Designing a minibinder against Mediator subunit 31

The target was Mediator of RNA polymerase II transcription subunit 31 from Mucorales, or possibly one domain of it.

Target sequence: MTTNGDQEKNRFQIELEFIQCLSNPWYLNNLAQQQYFKDPEFINYLEYLTYWKDPEYAKFVMYPHALYFLDLLQYPQFRDYISTSENTQEVHRMQYYHWMYLRNPPRPSEDPAAAPASAQQEQQPSATSSSSAPTS

Starting binder sequence: SNKEKAEEVLDFFEENGIFDDTFWSFYFKIYIIFRMGADDVEEIIEDIIEDMEEYYEDLGEDEEEKKKFLKRFINFIKELLNR

This is the structural model for those sequences.
């Protein structure tokens, strides 16, 4: 039999699992296509979940995009936008490209110690170096 | 058009970069809002500008590059709304 403390732990886990799903634009598209966004109680639930933006809860969210999409879901225009596959693909592309772009700034640092990626793109051909090896 | 404004936001991002996840969230929201083209786009963007200005005020003096970058972005978005 669950106690009040066990009910709080179950709610915490259920909410966290749901919030993590919001980081996937195709999950959002599915919610739209199943008409969840037309249910006012579901919209109220999305608003309720914004307390996870407080740092003491946000620290448990693995995918920061989950909270960014939760913010966007507060706008009915975004809920309508994510309802088509074409728009969902656009959001997915922006999420992936933007996230990678943020981690790799567009300009090389002027600091030489911060330029680590010099060798990853043009590997030498495997056989260009002479094999006039010292072994005879 | 709002689609053209969205492309200008993306161009700004590609030319100037993003400094952290908070900046990405502003860029992403503004881009999507312009792409949607709703009648109240300007009100929503103005709300996001207010959030960016609050973030600017919270940045310390030791975060000068972030402050300069955020200020340039805020000014860019304000000019974009006026067109």
């Amino acid at each position: 039999m669950t106690t009040n403390g066990d009910q709080e732990k179950n709610r915490f886990q259920i909410e966290l699992e749901f919030i993590q799903c919001l980081s996937n634009p195709w999950y959002l598209n599915n919610l739209a296509q199943q008409q969840y966004f037309k249910d006012p109680e579901f919209i109220n639930y999305l608003e309720y979940l914004t307390y996870w933006k407080d740092p003491e809860y946000a620290k448990f969210v693995m995918y920061p995009h989950a909270l960014y999409f939760l913010d966007l879901l507060q706008y009915p225009q975004f809920r309508d936008y994510i309802s088509t596959s074409e728009n969902t693909q656009e959001v997915h592309r922006m999420q992936y490209y933007h996230w990678m772009y943020l981690r790799n700034p567009p300009r090389p640092s002027e600091d030489p110690a911060a330029a680590p990626a010099s060798a990853q793109q043009e590997q030498q051909p495997s056989a260009t170096s002479s094999s006039s090896a010292p072994t005879s | 058009s709002n689609k053209e404004k969205a492309e200008e936001v993306l161009d700004f991002f590609e030319e100037n970069g993003i400094f952290d996840d908070t900046f990405w969230s502003f860029y992403f929201k503004i881009y999507i809002i312009f792409r949607m083209g709703a009648d109240d786009v300007e009100e929503i963007i103005e709300d996001i500008i207010e959030d960016m200005e609050e973030y600017y005020e919270d940045l310390g003096e030791d975060e000068e590059e972030k402050k300069k970058f955020l200020k340039r972005f805020i000014n860019f978005i304000k000019e974009l709304l006026n067109r």

The structures and outcomes described here were predicted by a structural model and have not been verified by experiment.

The first variant combined Tyr27Arg and Met36Asn in the binder's second helix. Tyr27 had no steady partner, while Met36 lay against the target's Gln77, Phe78 and Tyr81. By the model, this variant was less likely to bind than the starting design. It could not be placed reliably, perhaps because a short, polar asparagine covers aromatic rings poorly.

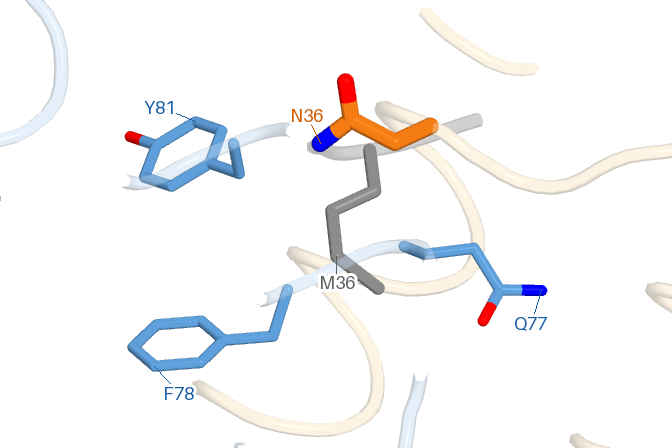
Met36Asn beside target Gln77, Phe78 and Tyr81, with the old side chain gray, the new one orange and target residues blue. Only one of the repeated predictions is pictured each time, with dashes for its possible hydrogen bonds; the text goes by what most predictions agree on, which may be fewer bonds.

Next came Phe28Gln and Arg35Gln. Phe28 had nestled among the target's Phe69, Leu72, Val91 and Met94, and Arg35 rested on its Tyr81. The predicted chance of binding fell. The binder shifted, with Gln28 meeting Tyr68 and His98, and Gln35 forming a backbone hydrogen bond with Tyr81. An amide probably made a poor replacement for a ring in such greasy surroundings.

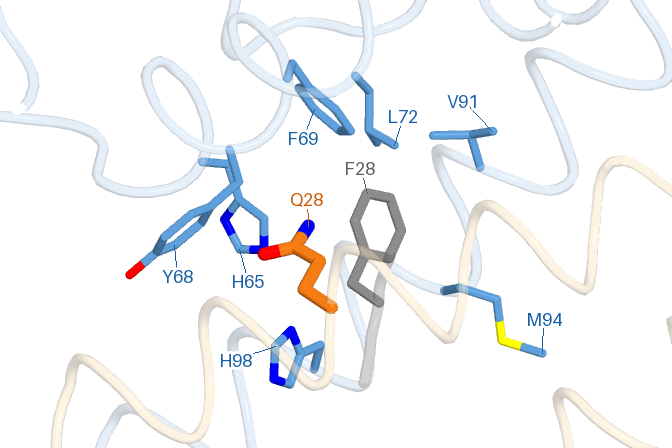
Phe28Gln with target Phe69, Leu72, Val91, Met94 and their neighbors.

Phe13Gly, Phe19Leu and Ala38Ser altered a residue lying on the target's Tyr101 and two that grazed its Leu102 and Gln77, respectively. The model found binding about as likely as before, so the starting design stayed. Gly13 and Leu19 held no steady contacts, while Ser38 settled against Gln77. Neither phenylalanine appeared essential.

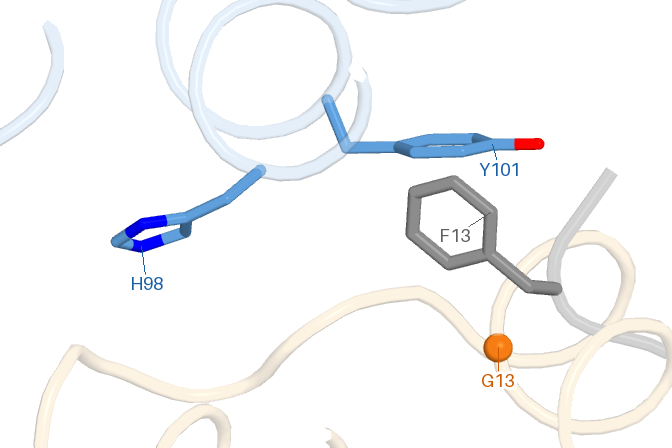
Phe13Gly near target His98 and Tyr101.

Another variant brought together Phe13Met, Ser25Asp and Lys29Ser. On the target, Phe13 touched Tyr101, Ser25 touched Tyr68, and Lys29 lay on Leu72 while forming a salt bridge with Asp71. Binding became less likely in the model, and no dependable arrangement emerged. Since even glycine had been tolerated at 13, I suspect the lost salt bridge or the added negative charge.

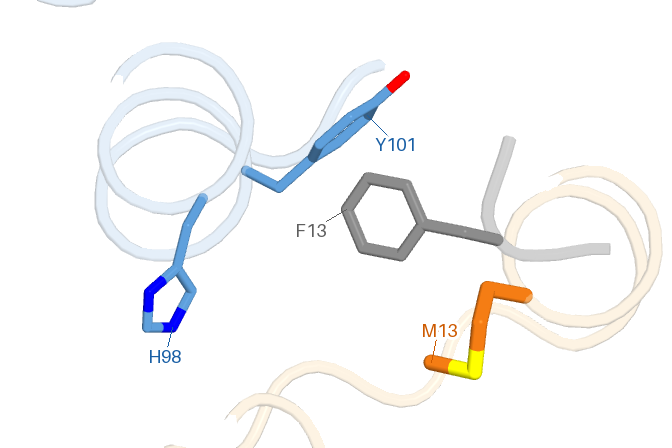
Phe13Met near target His98 and Tyr101.

Trp24Tyr and Phe28Met were then tried together. Trp24 sat against the target's His65, Tyr68, Gln95 and His98, beside the hydrophobic patch under Phe28. The predicted likelihood of binding hardly moved, and neither substitution was kept. Tyr24 hydrogen-bonded to His65 and to the backbone of Met94 and Gln95, while Met28 touched Tyr68, Phe69 and Met94. Both plausibly preserved enough nonpolar surface.

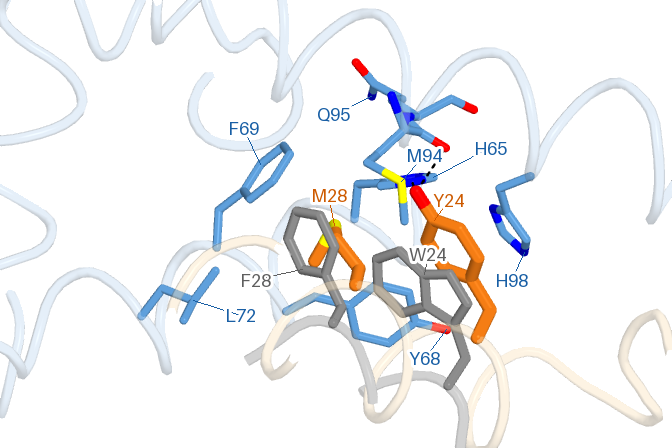
Trp24Tyr and Phe28Met with target His65, Tyr68, Phe69, Met94 and nearby residues.

The following pair was Glu14Tyr and Arg35Ala. Glu14, in the first helix, only brushed the target's Tyr97, Tyr101 and Pro106, and Arg35 leaned on its Tyr81. This variant was more likely to bind, by the model, and became the best design so far. The binder repositioned, putting Tyr14 against Tyr101 and Pro106, and Ala35 against Met94. A ring suits tyrosine and proline neighbors, and alanine may have allowed a closer approach, though their contributions could not be separated.

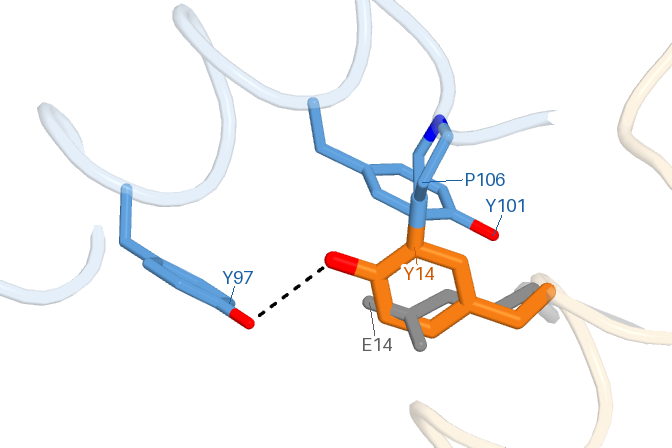
Glu14Tyr with target Tyr97, Tyr101 and Pro106, the old binder laid onto the new pose.

On that background came Leu10Gln, Phe28Ile and Ile44Leu. Leu10 touched the target's Tyr101, Phe28 now met His65, Tyr68, Phe69 and His98, and Ile44 reached Tyr75 and Gln77. The model judged binding less likely. In a shifted pose, Gln10 had no steady partner, Ile28 touched Phe69 and Met94, and Leu44 kept only Tyr75. Branched isoleucine may have fitted the aromatic cluster less well than a flat ring.

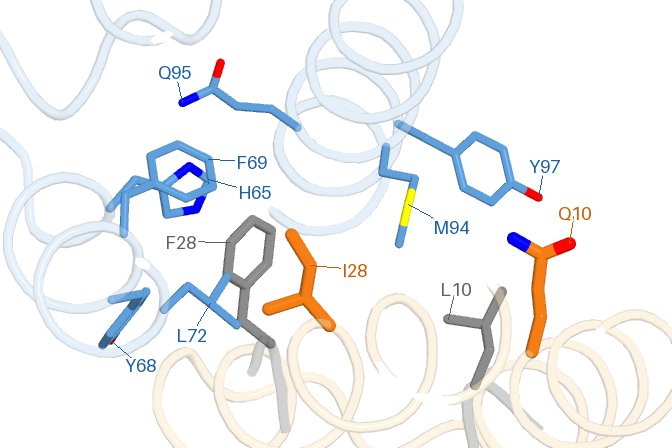
Phe28Ile and Leu10Gln with target residues including His65, Tyr68, Phe69, Met94 and Tyr97.

Phe13Leu and Tyr27Trp replaced a residue that skimmed the target's Tyr101 and one that rested on its His98. Predicted binding was again less likely than for the best design so far. Leu13 met Tyr101 and Trp27 met Met94, but the binder's Phe28 lost His98 and its Tyr14 lost Pro106. The bulkier tryptophan may have disturbed the surrounding fit.

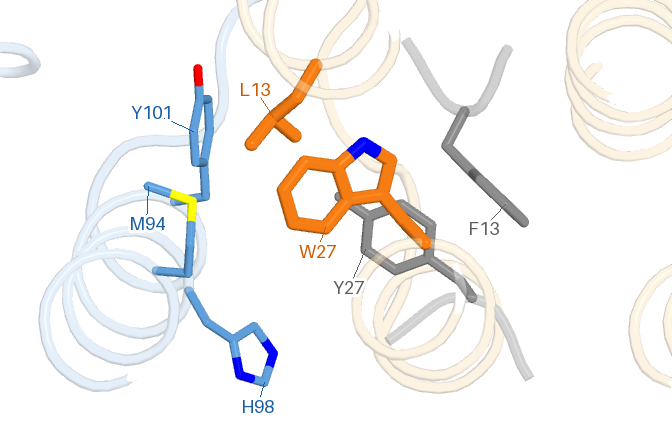
Tyr27Trp and Phe13Leu with target Met94, His98 and Tyr101.

Then came Ile18Arg, Ile32Pro and Ile44Val. Ile18 had no regular contact by this point, Ile32 pressed on the target's Leu72 and Phe78, and Ile44 on its Tyr75 and Gln77. The modelled chance of binding dropped sharply, with no trustworthy placement. Proline was the likeliest cause, since it lacks a backbone NH and could distort the main binding helix.

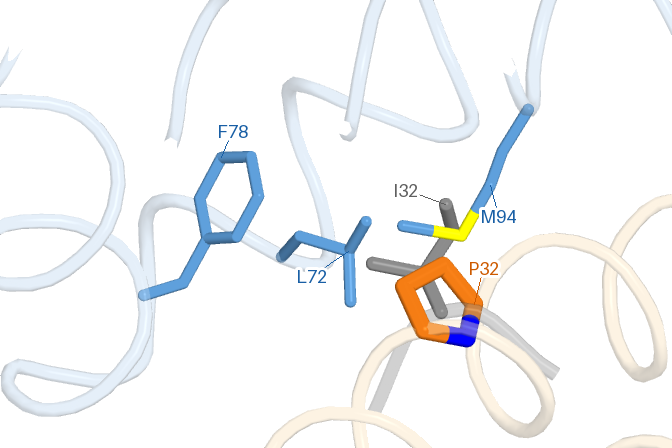
Ile32Pro with target Leu72, Phe78 and Met94, the variant laid onto the earlier design's pose.

Tyr27Leu, Met36Asp and Asp47Val followed. On the target, Tyr27 contacted His98, Met36 covered Phe78 and Tyr81, and Asp47 just reached Tyr75. By the model, this variant was far less likely to bind. Its position was unresolved, but burying aspartate against aromatic rings would be costly. Both polar replacements of Met36 came with changes at 27, however, so the blame remained uncertain.

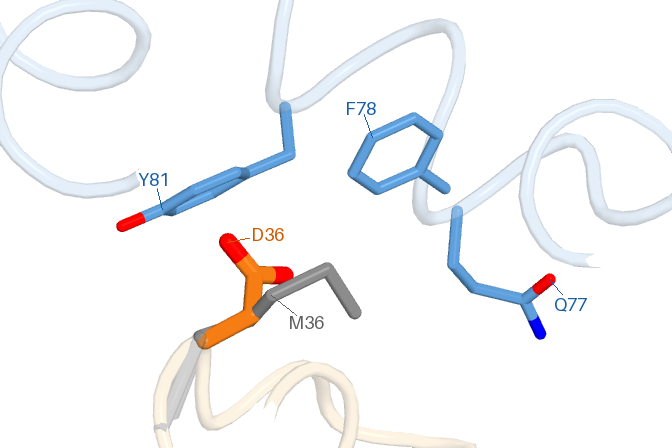
Met36Asp with target Gln77, Phe78 and Tyr81, the variant laid onto the earlier design's pose.

The next variant carried Leu10Glu, Ile18Glu and Lys78Arg. Only Leu10 had a steady target partner, Tyr101. The model rated binding more likely, and all three substitutions were carried forward. As the binder shifted, Glu10 formed a salt bridge with the target's Arg93, and the binder's Asp21 gained a hydrogen bond to His98. Glu18 and Arg78 made no lasting contacts. The charge pairing offered one possible explanation.

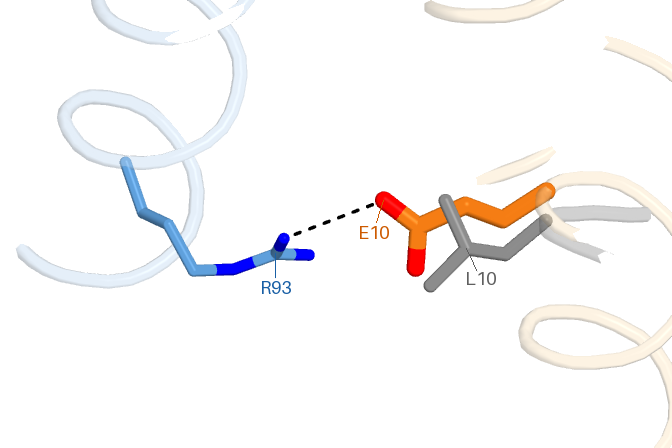
Leu10Glu with target Arg93, the old binder laid onto the new pose.

Glu10Leu, paired with Phe19Lys, removed that salt bridge along with a ring that lightly touched the target's Tyr101 and Pro105. Binding was predicted to be about equally likely, so the best design so far stood. Leu10 found Leu102, and Lys19 had no steady partner. The salt bridge thus seemed dispensable, leaving the previous gain without a clear explanation.

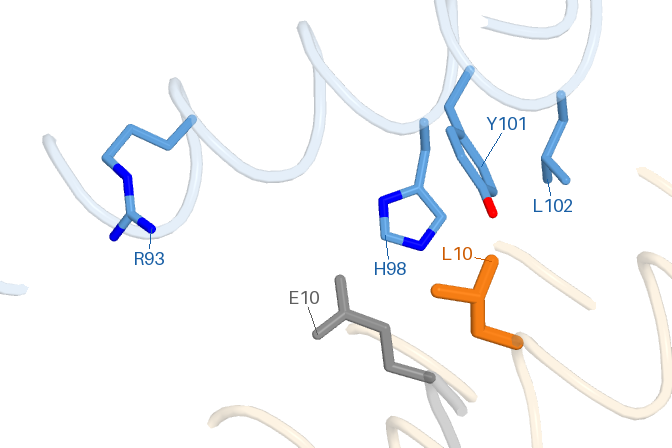
Glu10Leu with target Arg93, His98, Tyr101 and Leu102.

Asp21Ile and Lys29Val exchanged charged residues for hydrophobic ones. Asp21 had a backbone hydrogen bond with the target's Tyr68 and another hydrogen bond with His98, while Lys29 engaged Asp71 and Leu72. The result was less likely to bind, by the model. Ile21 touched Trp99 and Val29 touched Tyr68, which apparently did not make up for the lost polar interactions.

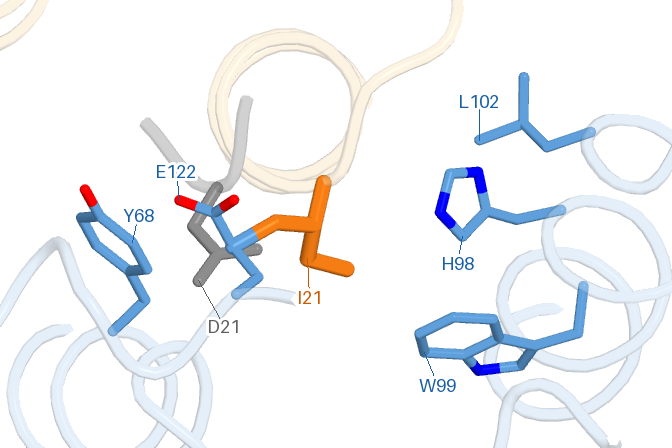
Asp21Ile with target Tyr68, His98, Trp99, Leu102 and Glu122.

Lys3Arg and Ile44Tyr changed a salt-bridge partner of the target's Glu90 and a neighbor of its Tyr75. The predicted likelihood of binding declined. Arg3 and Tyr44 kept those same partners, although the binder's Ile32 lost Leu72. The contacts did little to explain the outcome.

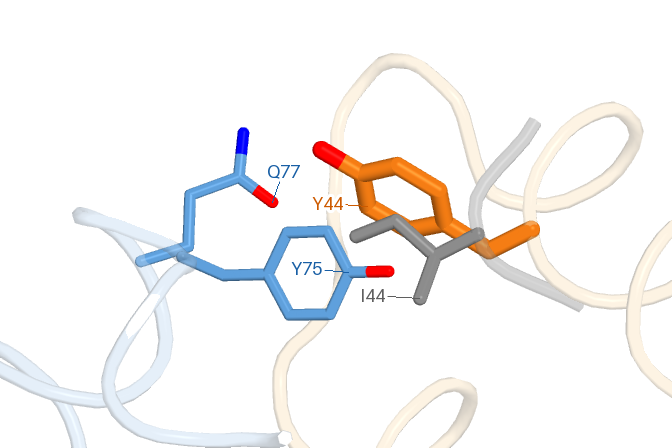
Ile44Tyr beside target Tyr75 and Gln77.

Trp24Tyr returned, this time with Ile44Met. Trp24 lay among the target's His65, Tyr68, Met94, Gln95 and His98, and Ile44 against its Tyr75. The model favored this variant as more likely to bind, making it the best design so far. In an adjusted pose, Tyr24 hydrogen-bonded to His65, Met44 reached both Tyr75 and Gln77, and the binder's Tyr27 hydrogen-bonded to His98. The smaller ring and flexible methionine may have seated the binder better. Tyr24 had brought no gain alongside Met28, so any benefit probably depended on context.

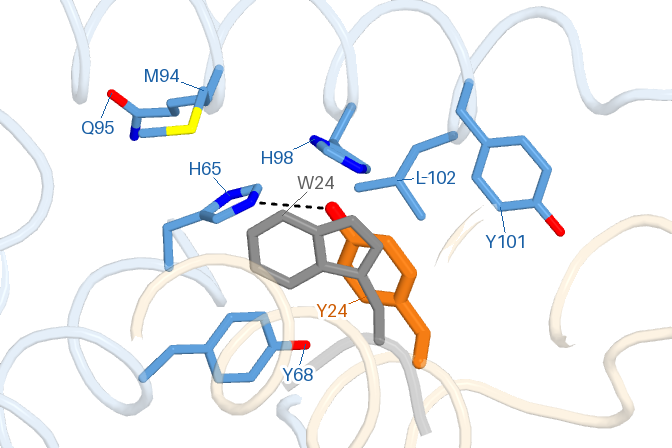
Trp24Tyr with target His65, Tyr68, His98, Leu102 and their neighbors.

Glu10Asp and Met44His came next. Glu10 now rested on and hydrogen-bonded to the target's Tyr97, and Met44 spanned its Tyr75 and Gln77. Binding became far less likely, according to the model. Asp10 lost steady contact, perhaps through shorter reach. His44 touched Tyr75 and hydrogen-bonded to Gln77, but the binder shifted, its Asp40 and Asp47 losing their hydrogen bonds to Gln77 and Tyr75. A rigid ring may have unsettled this edge.

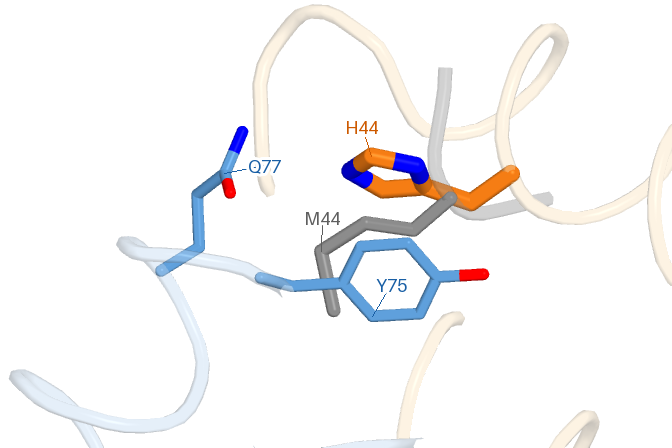
Met44His beside target Tyr75 and Gln77.

The best design overall therefore carried Leu10Glu, Glu14Tyr, Ile18Glu, Trp24Tyr, Arg35Ala, Ile44Met and Lys78Arg. By the model, it was far more likely to bind than the starting design, and its interface was predicted with confidence.

Final binder sequence: SNKEKAEEVEDFFYENGEFDDTFYSFYFKIYIIFAMGADDVEEMIEDIIEDMEEYYEDLGEDEEEKKKFLKRFINFIRELLNR

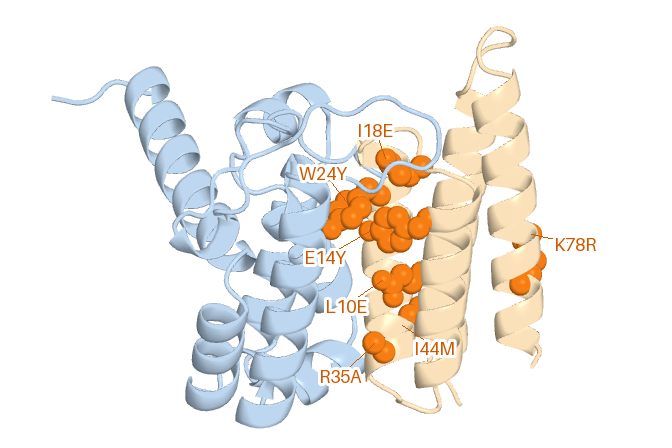
The final complex, with the target pale blue, the binder pale orange and side chains differing from the start as orange spheres.

So what did this target want? The predictions favored an intact second helix in the binder, with aromatics at 24, 27 and 28 against the target's His65, Tyr68, Phe69 and His98, although methionine was tolerated at 28. Further along, they favored hydrophobic Ile32 and Met36 over the target's Leu72, Phe78 and Tyr81, a small residue at 35, and Lys29 paired with the target's Asp71. At the edges, the best design placed Tyr14 against the target's Tyr101 and Pro106, and flexible Met44 against its Tyr75 and Gln77. Position 10 accepted glutamate or leucine.

Because substitutions always came in groups, the warnings are inferences too. The predictions argued against proline at 32, polar side chains at 28 or 36, rings at 44, and giving up the tyrosine at 27 or the lysine at 29.